# Fitting a nanobody to a Chitinophaga HPt domain

An aspartate projects from a helix of the target, an HPt domain-containing protein from Chitinophaga, and a loop of the starting nanobody surrounds it with hydrogen bonds. All structures and binding changes described here are computed predictions, not laboratory measurements.

Target sequence: MNHEPVFEFSEHFDGEFLRQLFDGNLEHVIALFEDLYQTIPELLRAIRDDMASADWINAATKVHQLKSTVKFILKSNHPEELRRMEHQLYHIIQPLPLSDTPTISREASNIIADFHRIHLEILAARQFVLAEINRMRIYLSHPQRRH

Starting nanobody: QVQLVESGGGLVQAGGSLRLSCAVSGRGLFFNPMGWFRQAPGKEREFVAGISYAGGYTYVADSAKGRFTISRDNAKNSVYLQMDSLKPEDTALYYCAAGNFVALLRAQFPSDFDYWGQGTQVTVSS

The predicted pose of the binder on its target:
């Protein structure tokens, strides 16, 4: 039986959850973290664009996905904030304008402002994902840990 | 509202190939990790392959390793399963599914996938 020391995730991550889930396959975790690192800015930008075009249903769908994306890996309040935002987006009623000009309500303006803050906070937290990838690669590069 | 639509199934001789497609309907890009499941008559649904949004992580079940390849084209909101060296045991209804990060790490629990297609039949004759 191999009892090599387990990689210890930094305080920004739920290390107990991650260790249980990937069952020691750190190369799989690295690949997924690299994919998440690339995906997060695209998803954030797509939500911003949906909100700018008053496409609240598509925005809510992507907010749901962002919630599940960050919930898994980062210790933060962001999943709860995104859950509330998702519900708020579903409750917005925006009639189609006869002139084709979108109308933004006060509630929609508040949601957009909240998302702008969350967007910046998640981009800042995204750097913890990159740092953790590097820590995992350094851990795997040590000869005694792989032999 | 997200809908997944599979295509490309059919009848093929053993040793042959098929390419399955899964199109995601809806506005804009679809960012979910995606997977393929299959269900043969009288058996439970089983995981076949999965792919992350950016395509940097892929997983293929042991029964399909070396024969099946998963890929995606995010500009088309589509996922593909290339199936080579097909065997009669591959006969099943093939489902496209969308999940989250956890689903790809576990790769075996249909309950981790939020969206499902209706399936496309693959039949491999001896």
């Amino acid at each position: 039986m191999n009892h090599e020391p387990v990689f210890e995730f930094s305080e920004h991550f739920d290390g107990e959850f991650l260790r249980q889930l990937f069952d020691g396959n750190l190369e799989h975790v690295i690949a997924l973290f690299e994919d998440l690192y690339q995906t997060i800015p695209e998803l954030l930008r797509a939500i911003r664009d949906d909100m700018a075009s008053a496409d609240w249903i598509n925005a809510a769908t992507k907010v749901h996905q962002l919630k599940s994306t960050v919930k898994f890996i980062l210790k933060s309040n962001h999943p709860e904030e995104l859950r509330r935002m998702e519900h708020q987006l579903y409750h917005i009623i925006q009639p189609l304008p006869l002139s084709d000009t979108p109308t933004i309500s006060r509630e929609a303006s508040n949601i957009i402002a909240d998302f702008h803050r969350i967007h910046l906070e998640i981009l800042a937290a995204r750097q913890f994902v990159l740092a953790e990838i590097n820590r995992m690669r350094i851990y795997l590069s040590h000869p005694q840990r792989r032999h | 509202q997200v809908q997944l639509v599979e295509s490309g199934g059919g009848l093929v001789q053993a040793g042959g190939s098929l390419r399955l497609s899964c199109a995601v309907s809806g506005r804009g890009l679809f960012f979910n990790p995606m997977g393929w499941f299959r269900q043969a008559p009288g058996k439970e649904r089983e995981f076949v392959a999965g792919i992350s949004y950016a395509g940097g992580y892929t997983y293929v079940a042991d029964s399909a390793k070396g024969r099946f390849t998963i890929s995606r084209d995010n500009a088309k909101n589509s996922v593909y399963l290339q199936m080579d060296s097909l065997k009669p045991e591959d006969t099943a209804l093939y489902y496209c599914a969308a999940g989250n990060f956890v689903a790809l790490l576990r790769a075996q629990f249909p309950s981790d996938f939020d969206y499902w297609g209706q399936g496309t039949q693959v039949t491999v004759s001896s």

Numbering is sequential along each chain and follows no antibody scheme.

The aspartate is target Asp35, held by Ser52 and the backbone of residues 54 to 56 in the binder's CDR2. In CDR1, Phe31 lies against target Glu42, Leu43, Ala46, Lys62 and Gln65. In CDR3, Phe101, Val102 and Leu105 cover a hydrophobic patch that includes target Leu21, Leu32, Leu36 and Phe72. Each variant is made from, and compared with, the best design so far, called the working design.

## N32S and R106F

N32S with R106F likely makes the nanobody a looser binder. The shorter Ser32 only grazes target Gln65, where asparagine rested. Phe106 keeps the arginine's contact with target Leu21 and adds Phe22, but binder Tyr57 and Leu105 lose target Leu32 and Phe72, respectively. These losses may outweigh the local gain.

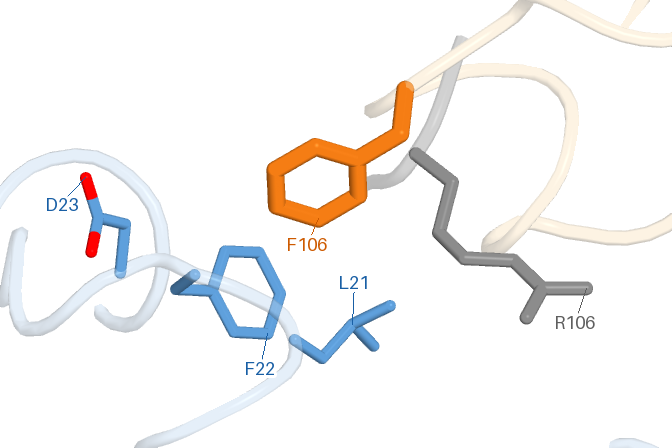
R106F beside target Leu21 and Phe22, with the old side chain gray, the new one orange and target residues blue. Dashes in these pictures mark polar contacts in a single prediction; the description keeps to bonds found in a majority of the models.

## A54L and R106Y

The model estimates that A54L with R106Y greatly diminishes binding. It cannot place this variant reliably, so the new contacts are unknown. Both replacements put bulky groups at the interface, where Ala54 meets target Asp35 and Arg106 meets target Leu21, but neither can be singled out.

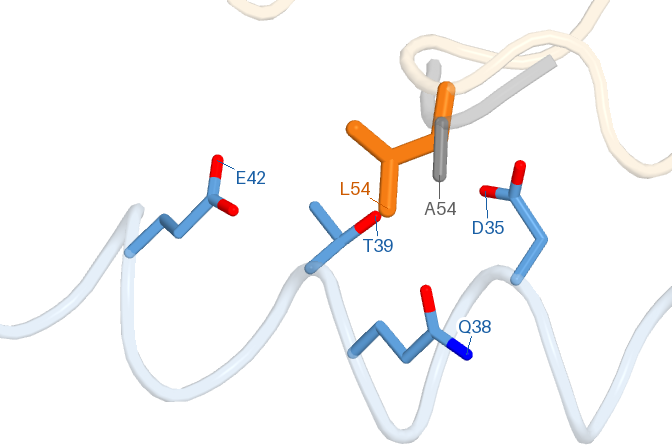
A54L near target Asp35, Gln38 and Thr39.

## S52N, F101Y, R106K and D114L

The predicted verdict on S52N, F101Y, R106K and D114L is strongly destabilizing for binding. In the working design, Ser52 hydrogen-bonds to target Asp35 and Phe101 sits in the hydrophobic patch. An amide and an added hydroxyl might disturb these neighboring contacts, but there is no dependable structure to show it.

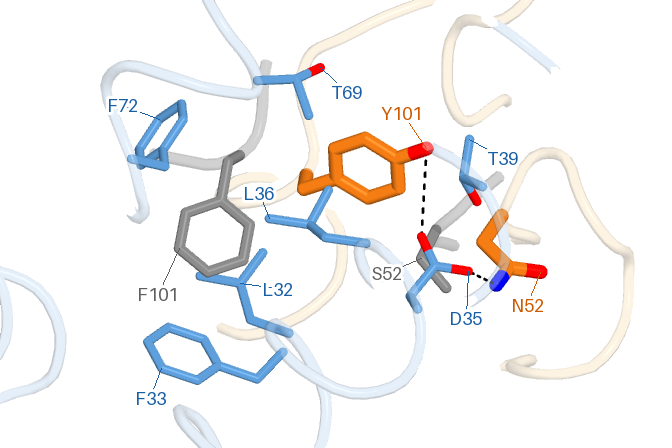
F101Y and S52N with target Leu32, Asp35, Leu36 and Phe72.

## R27S, F31S, Y53W and D114K

The R27S, F31S, Y53W and D114K variant seems, in the model, to bind far less strongly. Ser27 loses the arginine's salt bridge to target Asp55, and Ser31 reduces the phenylalanine's broad contact to a brush with target Gln65. Trp53 reaches target Leu36 and Thr69, but apparently cannot compensate for the stripped CDR1. Position 114 stays peripheral.

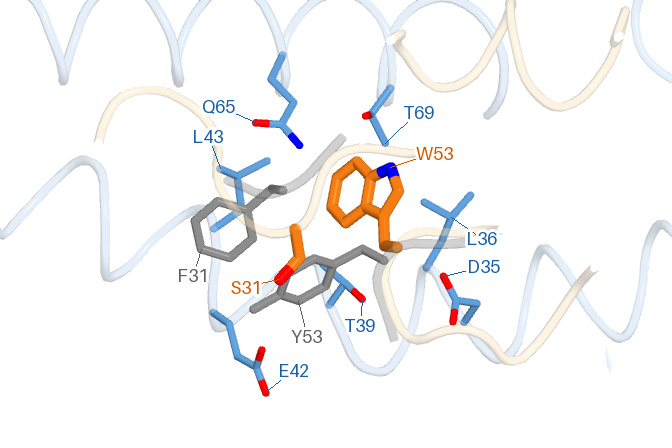
Y53W and F31S with target Asp35, Thr39, Glu42 and Gln65.

## N32K, S52N, Y53F and Y57R

N32K, S52N, Y53F and Y57R are predicted to give a looser binder. Arg57 forms salt bridges with target Glu34 and Asp35 but surrenders the tyrosine's packing against His28 and Leu32. Phe53 lacks the hydroxyl that bonded to target Glu42. The binder shifts, and Ala54 releases target Asp35, although Asn52 still bonds to it. Complementary charges evidently do not guarantee a better fit.

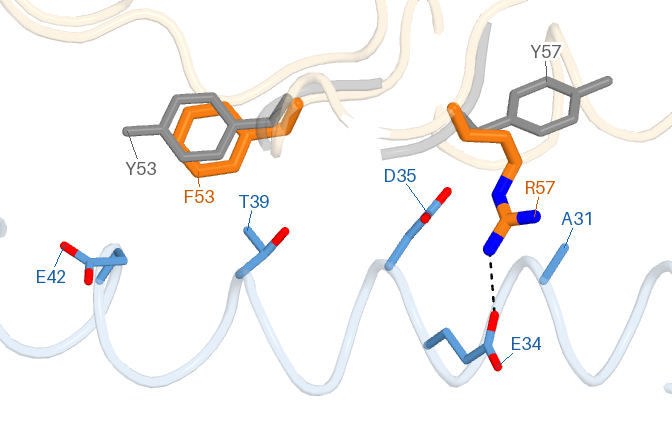
Y57R and Y53F near target Glu34, Asp35 and Glu42, with the old binder laid onto the new pose.

## F30D, N32Y, G56K and Y57F

The model estimates that F30D, N32Y, G56K and Y57F together boost binding. Lys56 keeps the glycine's backbone bond to target Asp35 and lays a side chain against Glu34 and Asp35, an acidic surface that plausibly suits its charge. Phe57 retains target His28 and Ala31, Tyr32 stays on target Gln65, and position 30 has no steady partner before or after. All four replacements enter the working design.

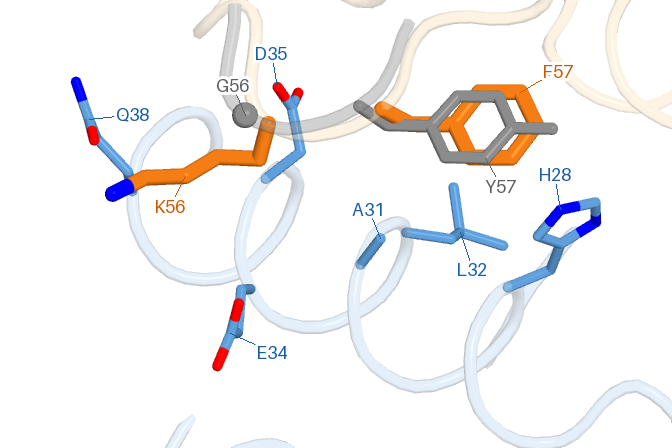
Y57F and G56K with target His28, Ala31, Glu34 and Asp35.

## G28T and F101D

G28T with F101D is computed to be strongly destabilizing for binding. Thr28 gains target Thr61, but Asp101 scarcely reaches the surface, whereas phenylalanine lay against target Leu32, Asp35 and Leu36. The likely cost is a charge beside hydrophobic residues that no other side chain moves in to cover.

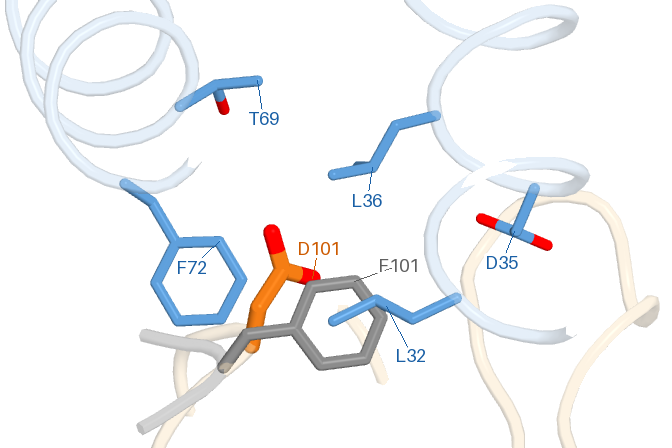
F101D near target Leu32, Leu36 and Phe72.

## V102L and R106I

The V102L and R106I variant is expected to bind less strongly than the working design. Leu102 keeps target Phe72 but loses Leu21. Ile106 cannot reproduce the arginine's hydrogen bonds to the backbone of target Gln20 and Leu21. Binder Phe57 gains target Phe22, seemingly too little in return.

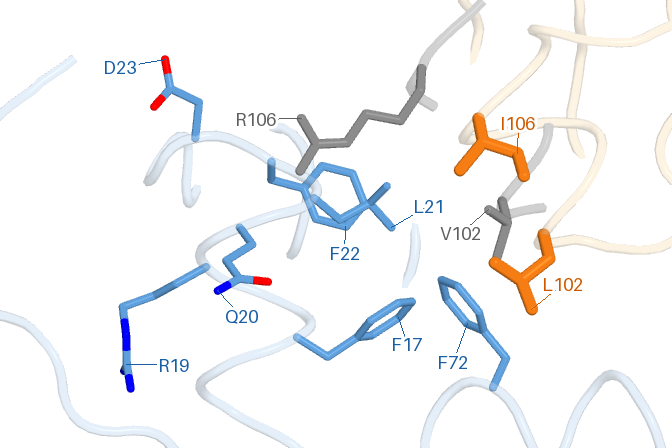
V102L and R106I with target Gln20, Leu21 and Phe72.

## Y53W, A54L, G55S and F101Y

Y53W, A54L, G55S and F101Y leave predicted binding neither tighter nor looser. Trp53 trades a hydrogen bond to target Glu42 for a backbone bond to Asp35. Tyr101 keeps a ring on the hydrophobic patch while also bonding to target Asp35. Leu54 and Ser55 preserve their backbone bonds, which need no particular side chain. The replacements are tolerated but not carried forward.

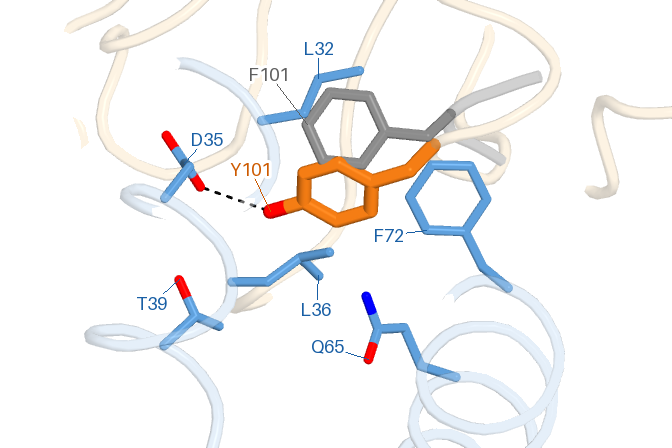
F101Y with target Leu32, Asp35, Leu36 and Phe72.

## R27T and F57Q

By the model's estimate, R27T with F57Q sharply diminishes binding. No trustworthy arrangement emerges. In the working design Arg27 only skims target Asn58, while Phe57 rests on target His28 and Ala31, so loss of the ring is the more plausible cause.

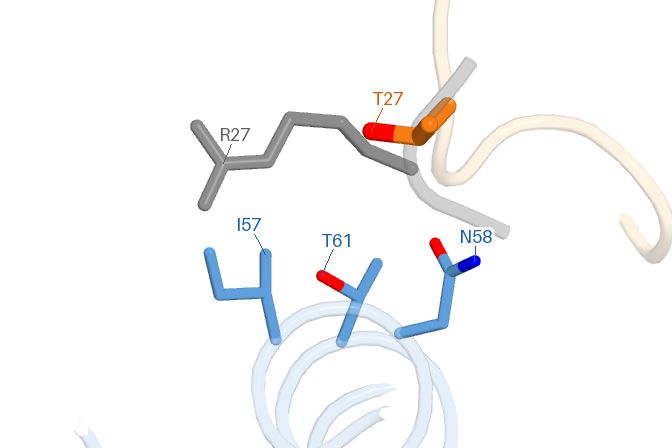
R27T near target Ile57, Asn58 and Thr61.

## F101D, V102L, A103I and R106I

The computed verdict on F101D, V102L, A103I and R106I is stabilizing for binding. The binder shifts and CDR3 redistributes its roles. Leu102 takes over target Leu32 and Leu36 from the departed phenylalanine, while Asp101 hydrogen-bonds to target Ser68. Ile103 reaches target Leu21, where alanine had no steady contact, and Ile106 lies against target Leu21, Phe22 and Phe72. Binder Tyr53 loses its bond to target Glu42.

Three of these replacements appeared earlier in variants predicted to bind more weakly. Here they probably cooperate, since the aspartate finds a polar partner while aliphatic neighbors keep the patch covered. All four join the working design.

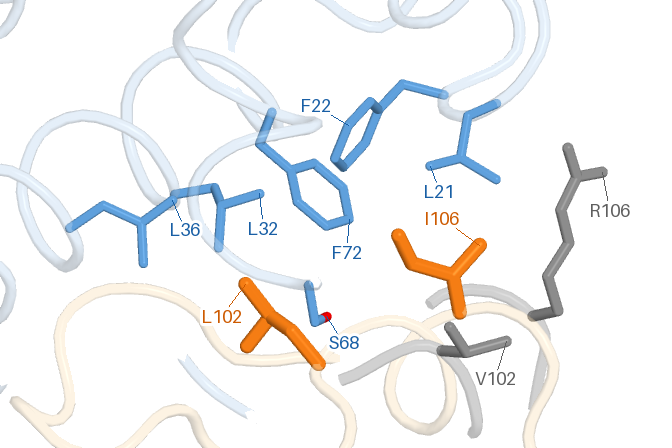
V102L and R106I near target Leu21, Phe22, Leu32 and Leu36, with the old binder laid onto the new pose.

## Y32D, S52D, T58V and I106D

The Y32D, S52D, T58V and I106D variant appears, in the model, to bind much less strongly. Its placement is uncertain, leaving only the old contacts as a guide. Asp52 would face target Asp35, likely turning a hydrogen bond into repulsion, and Asp106 would bring charge to the hydrophobic patch. The Tyr32 ring, which met target Thr61 and Gln65, is also gone.

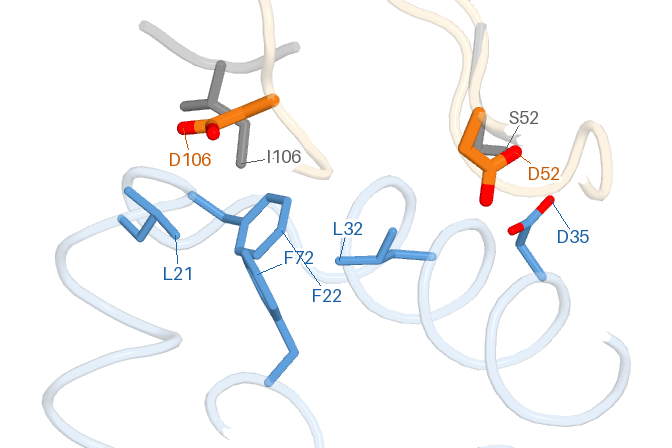
I106D and S52D near target Leu21, Phe22 and Asp35, with the variant laid onto the earlier design's pose.

## G99M and A107K

G99M with A107K is predicted to make a tighter binder. Neither position steadily touches the target before or after, so direct contacts do not explain the gain. The loop may settle differently: binder Asn100 exchanges packing on target Gln65 for a backbone bond, Ile103 takes over target Leu36 from Leu102, and Leu105 gains target Leu21. Both replacements are carried forward.

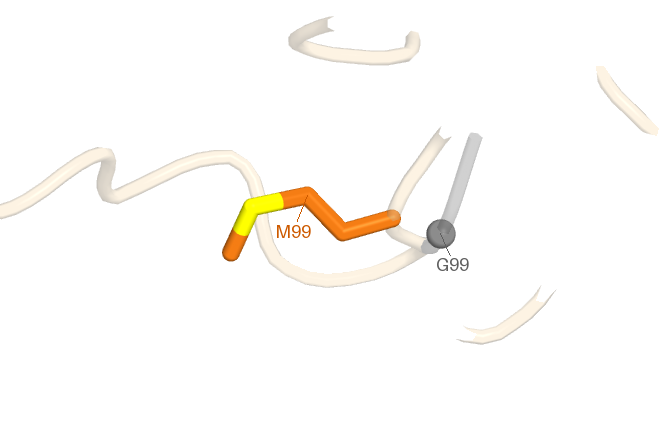
G99M, with no target residue close enough to be drawn.

## F31Y, Y53W, F57W and I103Y

The model estimates that F31Y, Y53W, F57W and I103Y greatly reduce binding. Every side chain grows, and Trp53 settles on target Thr39. However, Tyr31 loses target Lys62, Trp57 exchanges target Phe22 for Leu32, and Tyr103 keeps target Phe72 but loses Leu36. The extra bulk may fit poorly, though these modest changes do not fully explain so large a drop.

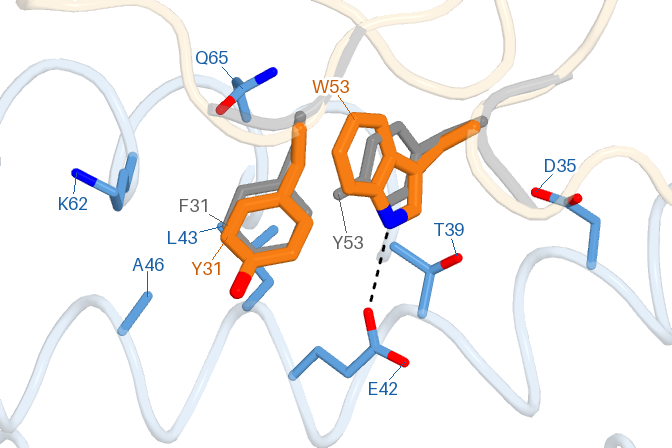
F31Y and Y53W with target Thr39, Glu42, Leu43 and Lys62.

## F57N and I106F

F57N with I106F is predicted to be destabilizing for binding. Both original side chains touch target Phe22 and His28. Asn57 retains only target Ala31, and Phe106 finds no lasting contact. Hydrophobicity alone seems insufficient at 106, where shape probably matters too.

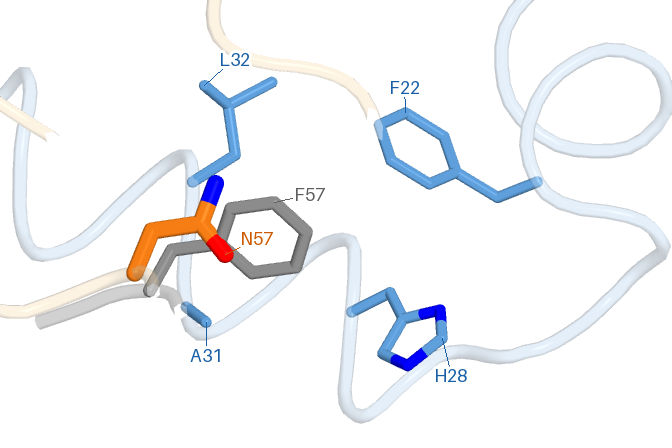
F57N with target Phe22, His28 and Ala31.

## F31N and F57K

The F31N and F57K variant is expected to bind far less strongly. The model settles on no convincing complex. Phe31 normally spans target Thr39, Glu42, Leu43, Ala46 and Lys62, while Phe57 covers a separate surface around target His28. Polar replacements presumably remove two anchors at once.

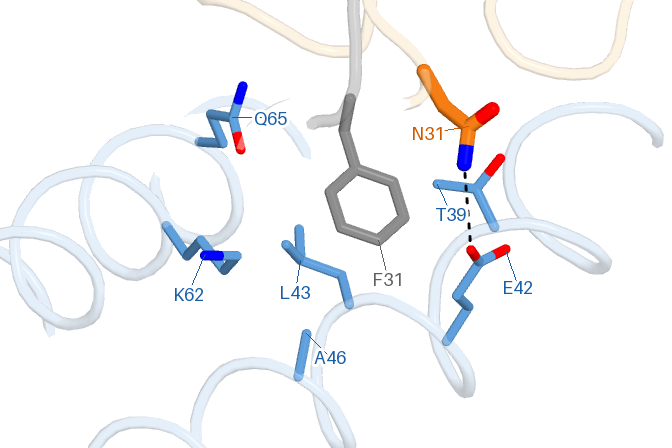
F31N near target Thr39, Leu43, Ala46 and Lys62.

## R27K and L102F

R27K with L102F likely gives a looser binder, according to the model. Lys27 keeps the charge but loses the salt bridge that arginine makes to target Asp55 in this working design. Phe102 presses on target Leu32, Leu36 and Phe72, where the leucine now makes only light contact with the surface, but binder Phe31 loses target Thr39. The CDR1 losses may outweigh the fuller CDR3 packing.

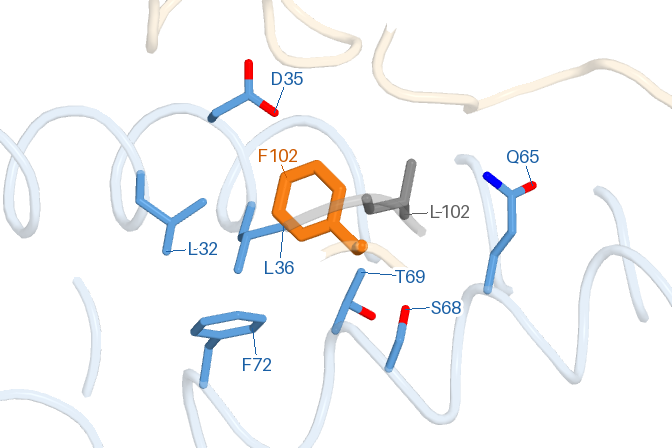
L102F with target Leu32, Leu36, Ser68 and Phe72.

## D30R, Y53R, I103T and I106L

The model estimates that D30R, Y53R, I103T and I106L diminish binding. Asp30, by now paired with target Lys62, becomes an arginine that pairs with target Glu42, and the binder shifts. Arg53 gains hydrogen bonds to target Asp35 and Thr69. However, Thr103 loses target Leu36, and Leu106 leaves target Phe22 and His28 for Leu21. The new polar contacts apparently do not repay the lost packing.

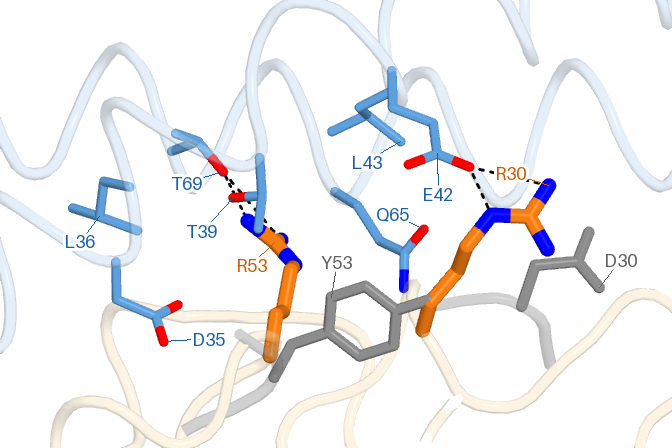
Y53R and D30R near target Asp35, Glu42 and Thr69, with the old binder laid onto the new pose.

## The resulting design

The best design carries F30D, N32Y, G56K, Y57F, G99M, F101D, V102L, A103I, R106I and A107K. It is predicted to bind far better than the start, with a confidently modelled interface.

Final sequence: QVQLVESGGGLVQAGGSLRLSCAVSGRGLDFYPMGWFRQAPGKEREFVAGISYAGKFTYVADSAKGRFTISRDNAKNSVYLQMDSLKPEDTALYYCAAMNDLILLIKQFPSDFDYWGQGTQVTVSS

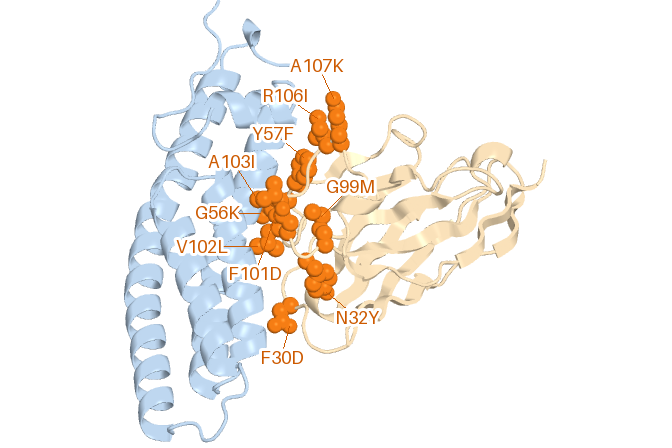
The whole final complex, with the target pale blue, the binder pale orange and side chains that differ from the start as orange spheres.

## What this target wants

Because replacements always come in groups, preferences at single positions are inferences. In CDR1, the predictions favor phenylalanine at 31, with Arg27 and Asp30 pairing with target Asp55 and Lys62. In CDR2, they favor Ser52 and the backbone of 54 to 56 around target Asp35, lysine at 56 beside that acidic surface, and phenylalanine at 57.

In CDR3, they favor keeping the target's hydrophobic patch covered, finally by the aliphatic Ile103, Leu105 and Ile106. Aspartate at 101 appears acceptable only when neighbors take over its packing, and Met99 with Lys107 seems to help indirectly.

The predictions disfavor polar or larger replacements for Phe31 and Phe57, acidic side chains at 52 and 106, and new contacts bought at the expense of established ones.